A nanobody against a SmpA/OmlA domain lipoprotein

A surface that mixes acidic and nonpolar side chains poses a double problem: a binder has to cover the hydrocarbon while accommodating carboxylates that prefer water or a polar partner. The lipoprotein SmpA/OmlA domain-containing protein from Eubacteriales presents such a site, formed mainly by helices and loops, and the binder here is a nanobody.

Target sequence: MSWIKRHKKLALFLALALIFLGWWWQRSQFTPERWAARPGERHHIVDDLLTQYGGLKGMSQEEVVSLLGPDTDGDQREERLTPGGPEARELLAYPIGSYGLGWGYLFVYLEDGAVTESRIYVD

Starting nanobody: QVQLQESGGGVVGPGGSLRLACAFSGRISDRTAFAWFRQTPGEERDFVAAIYVSSDYTSYGDFVEGRFTITRDNAKNTVNLQMNFLKPEDTADYYCAAIEFRRGGPPYEYWGQGTQVTVSS

The predicted pose of the binder on its target:
Amino acid sequence: MSWIKRHKKLALFLALALIFLGWWWQRSQFTPERWAARPGERHHIVDDLLTQYGGLKGMSQEEVVSLLGPDTDGDQREERLTPGGPEARELLAYPIGSYGLGWGYLFVYLEDGAVTESRIYVD
Amino acid sequence: QVQLQESGGGVVGPGGSLRLACAFSGRISDRTAFAWFRQTPGEERDFVAAIYVSSDYTSYGDFVEGRFTITRDNAKNTVNLQMNFLKPEDTADYYCAAIEFRRGGPPYEYWGQGTQVTVSS
Repeated sequence: MSWIKRHKKLALFLALALIFLGWWWQRSQFTPERWAARPGERHHIVDDLLTQYGGLKGMSQEEVVSLLGPDTDGDQREERLTPGGPEARELLAYPIGSYGLGWGYLFVYLEDGAVTESRIYVD
Repeated sequence: QVQLQESGGGVVGPGGSLRLACAFSGRISDRTAFAWFRQTPGEERDFVAAIYVSSDYTSYGDFVEGRFTITRDNAKNTVNLQMNFLKPEDTADYYCAAIEFRRGGPPYEYWGQGTQVTVSS
């Protein structure tokens, strides 16, 4: 009886933890709605996006923007000139939220009209 | 397999309105987005709007600035683009697309033939 009473508080804690983990897991699932509504929170769902859609590999630019919306114009487009020299690969860039002192971005690289690689970059 | 046909293009003065329609046939999965794109000669295709079958959530290109509205009519099997406050810069061929996303590879992509929108200056 004493053992059972001691474990009632543990059982309640574990139940509440499972409820919180279930709620948190639900919110980590990618949907186009969540992606568009909160650009600064995309880091919570970007891994599921890449899992659901095979790293976006083989998608055309039109398919990517139809799923994720228009890419950002800005500082991150200049980064695409670094990995291959001055004529670096075509890319789409999406902010995914802050990482420590900088911003995280999803870079979607295209060659010959198709995605070849997706990479998370921290500025 | 999806077939698409656009209609409703034409010529309009600045500030005018047009309504494009995209009739679709064939099976539509829950992982499908319908989208409008536009293109002028010598330029890349621009994203205009998309609507997701599973939720009717909509997304717009930045240049739209609240002037266009994409809607879906399940009874008529159409996806419509209401375009208001048209500017000369909106002159382009407008294309409807259906994009069926899948887990096991690249999406299936279906396109209409396009409809011309001309906004005279």

All structures and outcomes are computed rather than measured, with each effect inferred by comparing predicted interfaces. Residues are numbered sequentially along each chain, not by an antibody scheme. Every substitution is made in the binder and judged against the baseline, the best design so far.

Round 1. P107I ranks lower than the starting design. Pro107, in CDR3, rests against the target's Met59 and Glu63, whereas the isoleucine variant cannot be placed reliably. Both residues are nonpolar, so proline's compact ring or its restraint on the backbone may be what matters.

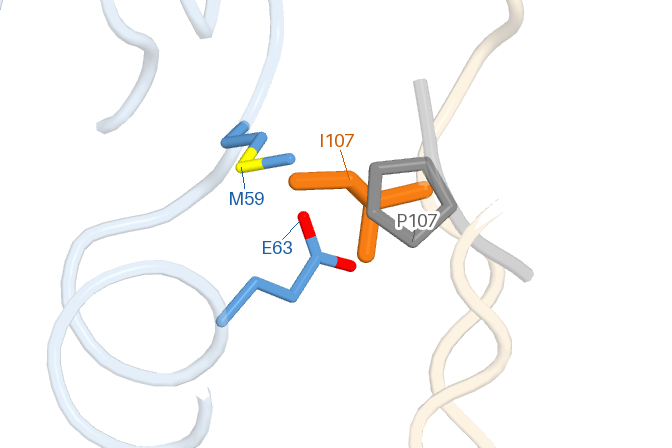
P107I overlaid on the earlier pose beside Met59 and Glu63, with the old side chain gray, the new one orange and target residues blue. Dashes in these pictures mark polar contacts in a single prediction; the text counts only contacts that most of the models share.

Round 2. With F101L, predicted binding is greatly reduced. Phe101 of CDR3 lies among the target's Tyr53, Met59, Glu63 and Leu67, a largely hydrophobic patch. The variant has no dependable pose, but leucine plausibly covers this patch less well than a broad aromatic ring.

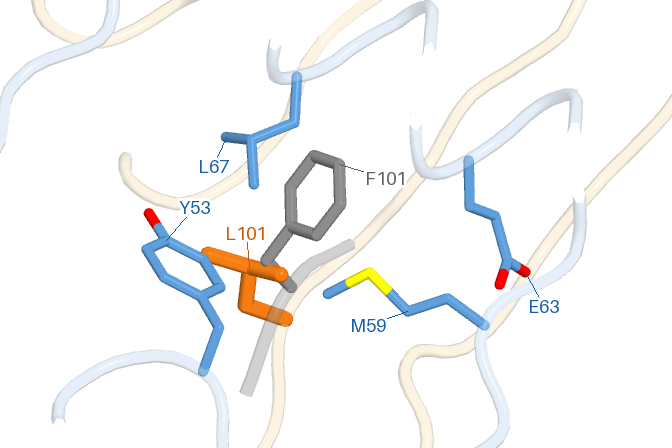
F101L overlaid on the earlier pose, with target Tyr53, Met59, Glu63 and Leu67.

Round 3. F101K and P107N together rank far worse. Both original residues touch the target's Met59, and their replacements leave the binding geometry uncertain. A charged amine and a polar amide are probably costly to bury here, although their effects cannot be separated.

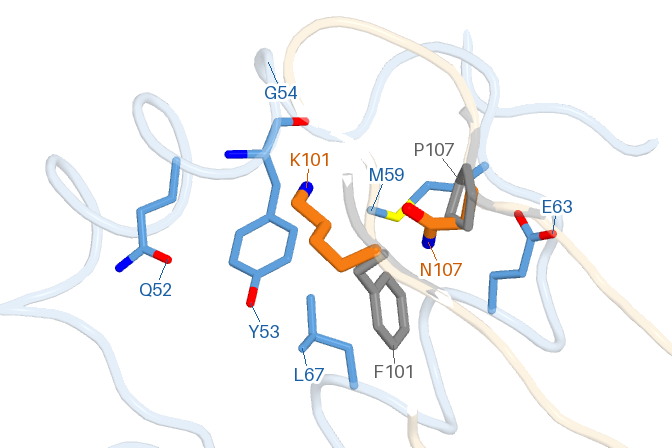
F101K and P107N overlaid on the earlier pose, near target Tyr53, Met59, Glu63 and Leu67.

Round 4. The pair A50T and E109Y is expected to hurt. Ala50 in CDR2 grazes the target's Ser66, while Glu109 in CDR3 hydrogen-bonds to target Ser60 and lies against the like-charged Glu63. No reliable pose emerges. Added bulk at either position might outweigh any relief of repulsion.

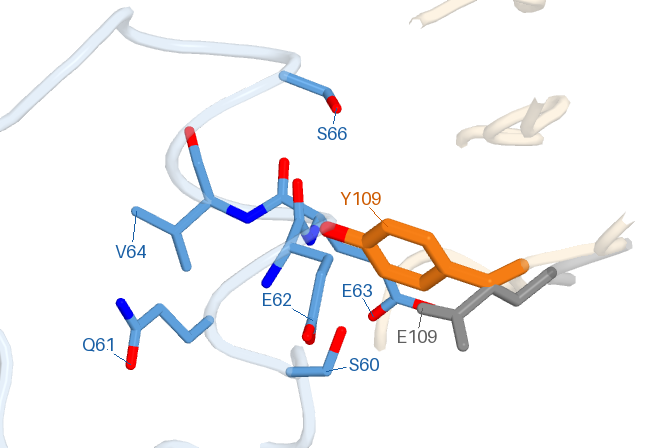
E109Y overlaid on the earlier pose, near target Ser60, Glu62 and Glu63.

Round 5. Combining S55Y with F101V sharply reduces predicted binding. Ser55 of CDR2 hydrogen-bonds to the target's Glu33 in the baseline, and the variant's contacts are uncertain. Loss of the Phe101 ring could suffice, as in round 2, but the tyrosine may also contribute.

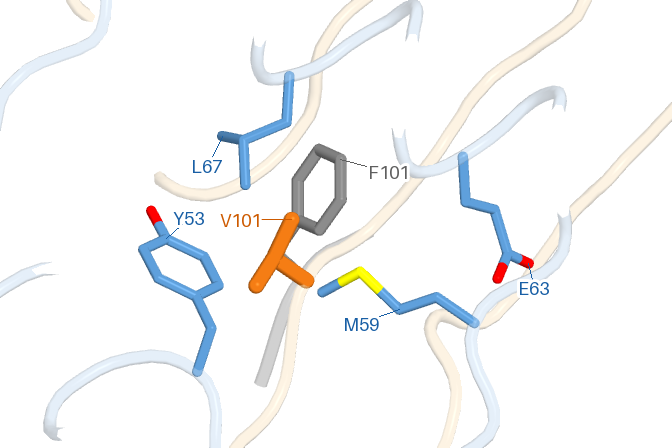
F101V overlaid on the earlier pose, with target Tyr53, Met59, Glu63 and Leu67.

Round 6. I99L ranks far lower. Ile99 in CDR3 contacts the target's Glu63, and the leucine variant finds no convincing placement. The two residues differ only in where they branch, and the contacts do not explain so large an effect.

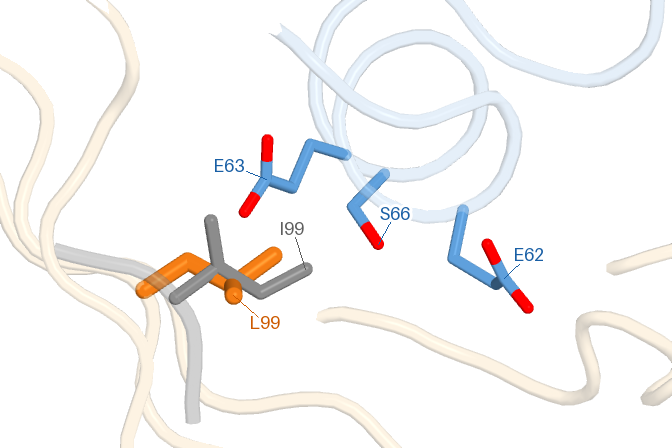
I99L beside target Glu62, Glu63 and Ser66.

Round 7. S59T with P107L ranks worse, so the starting design remains the baseline. Ser59 of CDR2 only brushes the target's Gly69, and the new contacts cannot be assigned. Removing Pro107 from target Met59 and Glu63 is a plausible cause given round 1, though neither substitution is isolated.

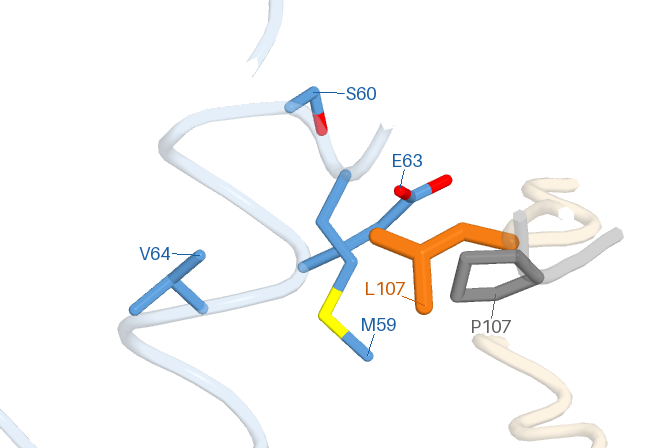
P107L overlaid on the earlier pose, with target Met59, Ser60, Glu63 and Val64.

Round 8. R31H and I99F improve predicted binding, and both enter the baseline. Arg31 of CDR1 skims the target's Gln52 and Tyr53, while His31 makes no persistent contact. Where Ile99 meets only target Glu63, Phe99 also reaches Glu62 and Ser66. The binder's Ala50 settles against Ser66, and its Glu109 loses both the hydrogen bond to Ser60 and its packing against Glu63. Wider coverage of the helix may explain the gain, but His31 could share the credit.

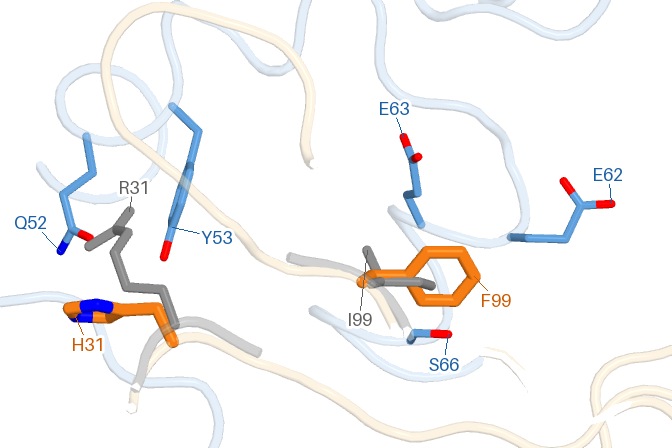
I99F and R31H, with target Gln52, Tyr53, Glu62, Glu63 and Ser66.

Round 9. S55V is expected to hurt badly. In the new baseline Ser55 has only glancing contact with the target's Glu33, and the valine variant cannot be positioned with confidence. A small polar residue may suit this loop, but so light a contact hardly accounts for the loss.

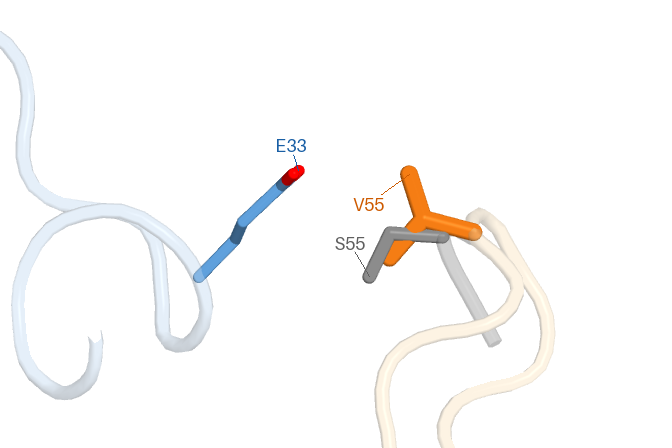
S55V beside target Glu33.

Round 10. The reversion F99I, made together with P106E, ranks lower. Ile99 again touches only target Glu63, and the binder's Ala50 loses its packing against Ser66. Its Glu109 recovers the contacts with Ser60 and Glu63, and its Ser55 moves against Glu33. Glu106 in CDR3 keeps proline's contact with target Gly58. The result fits a benefit from wider reach at position 99, although the added negative charge may also count.

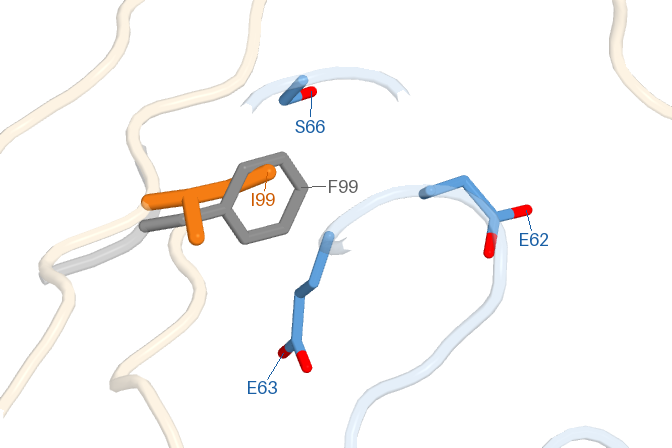
F99I beside target Glu62, Glu63 and Ser66.

Round 11. With R103G and P107L, predicted binding is much reduced. Arg103 of CDR3 leans on the target's Gln52, and Pro107 on Met59 and Glu63; the variant's arrangement is unresolved. Adding a glycine while removing a proline may loosen the loop as well as disturb these contacts.

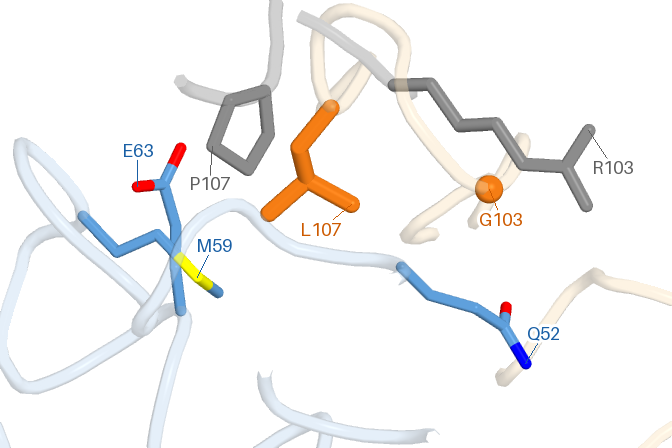
P107L and R103G, with target Gln52, Met59 and Glu63.

Round 12. G104N leaves predicted binding essentially unchanged and is not carried forward. Gly104 of CDR3 has no lasting target contact, and asparagine just reaches the target's Gln52, while the binder's Tyr52 loses contact with target Leu67. Position 104 appears peripheral.

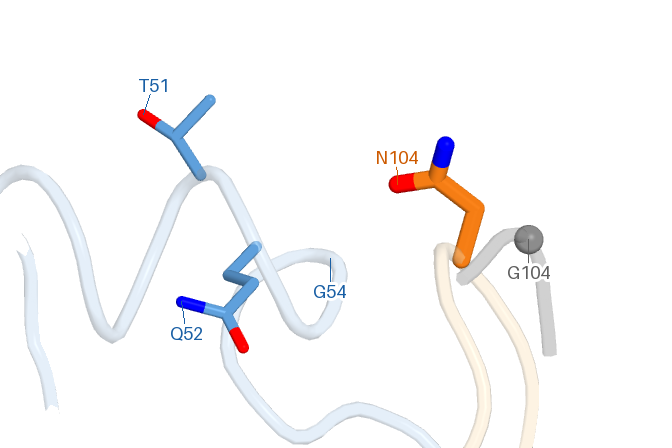
G104N near target Thr51, Gln52 and Gly54.

Round 13. F99M ranks about level with the baseline, which keeps Phe99. Methionine retains target Glu62 and Glu63 but not Ser66. The binder's Ala50 also loses its packing against Ser66, while its Glu109 regains the contacts with Ser60 and Glu63. Aromaticity thus seems dispensable here, provided the side chain spans both glutamates.

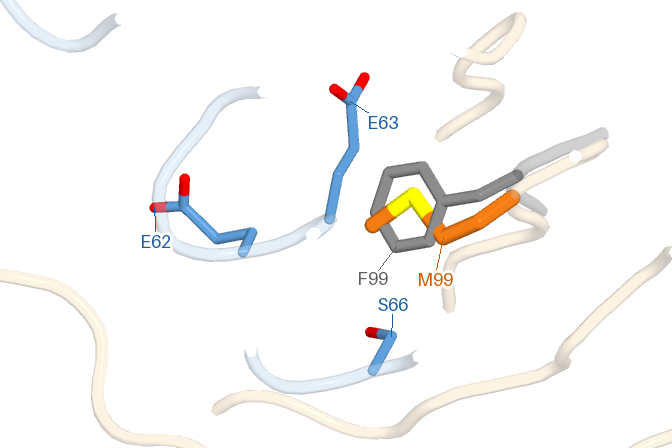
F99M beside target Glu62, Glu63 and Ser66.

Round 14. Y52K ranks far worse. Tyr52 of CDR2 sits against the target's Pro32 and Leu67, and the lysine variant yields no trustworthy pose. A flexible, charged chain is probably a poor replacement for a ring against these nonpolar residues.

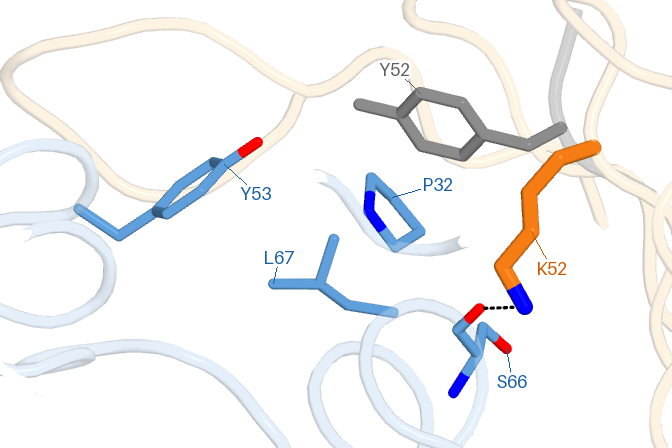
Y52K with target Pro32, Tyr53, Ser66 and Leu67.

Round 15. Y52R reduces predicted binding. Arginine keeps the contact with target Pro32 but loses Leu67. Elsewhere, the binder's Ser55 gains a hydrogen bond to Glu33, and its Phe101 loses contact with Glu63. The flat guanidinium group may partly imitate a ring, which would explain a smaller penalty than lysine's.

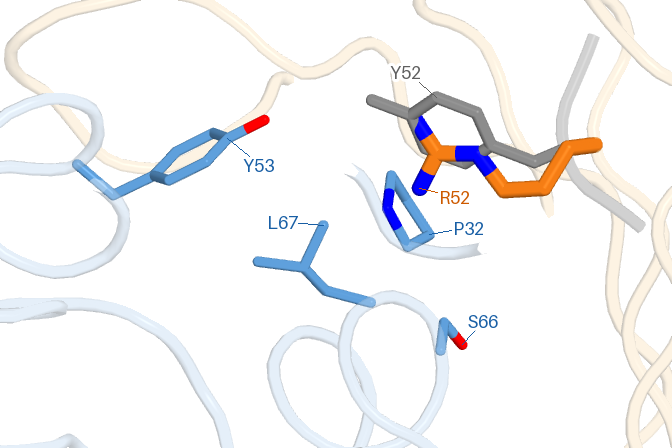
Y52R with target Pro32, Tyr53, Ser66 and Leu67.

Round 16. F101L, now tried alongside His31 and Phe99, again ranks far lower. The ring that meets target Tyr53, Met59, Glu63 and Leu67 is gone, and the pose becomes uncertain. A phenylalanine at position 99 evidently does not compensate.

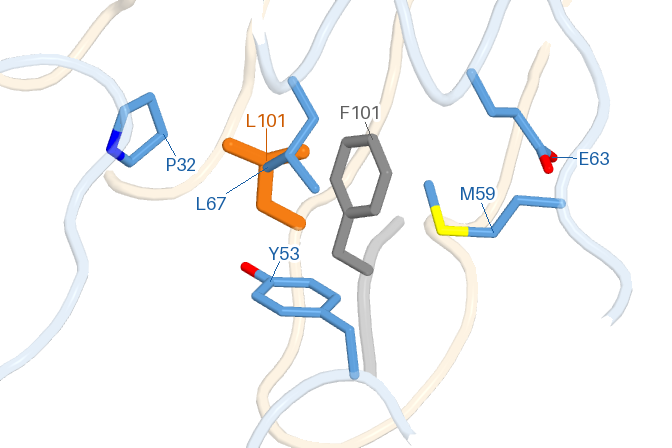
F101L with target Pro32, Tyr53, Met59, Glu63 and Leu67.

Round 17. E109S is expected to help and joins the baseline. Glu109 holds a negative charge close to the target's Glu63, whereas Ser109 hydrogen-bonds to that residue. The gain most likely comes from exchanging a repulsion for a small, neutral hydrogen-bond donor.

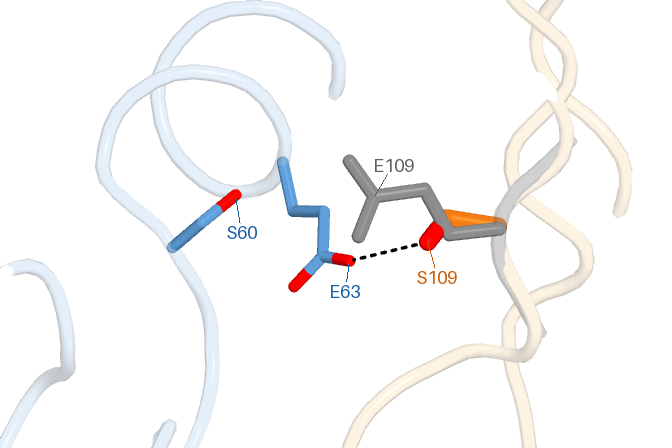
E109S beside target Ser60 and Glu63.

The best design carries R31H, I99F and E109S. It ranks far higher than the start, and its interface is predicted with moderate confidence.

Final nanobody: QVQLQESGGGVVGPGGSLRLACAFSGRISDHTAFAWFRQTPGEERDFVAAIYVSSDYTSYGDFVEGRFTITRDNAKNTVNLQMNFLKPEDTADYYCAAFEFRRGGPPYSYWGQGTQVTVSS

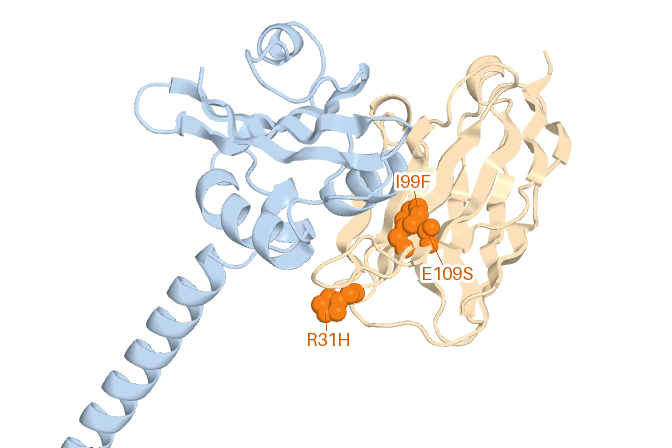
The final complex, with the target pale blue, the binder pale orange and the side chains changed by R31H, I99F and E109S as orange spheres.

The predictions favor a binder whose CDR3 covers the target's Met59 and the adjoining helix. They call for phenylalanine at position 101, proline at 107, a far-reaching nonpolar side chain such as phenylalanine or methionine at 99, and serine at 109 to partner target Glu63. In CDR2 they favor tyrosine at 52, against target Pro32, and serine at 55. The binder's Phe37, Phe47, Tyr57 and Trp111 supply further aromatic contacts in the model, although no round tests them.

The choices to avoid, on the same predictions, are a smaller aliphatic residue at 101, leucine at 99, valine at 55, loss of the proline at 107 and a carboxylate at 109. Positive charge is not automatically welcome on this acidic site either: at position 52, where the partners are nonpolar, both lysine and arginine rank below tyrosine.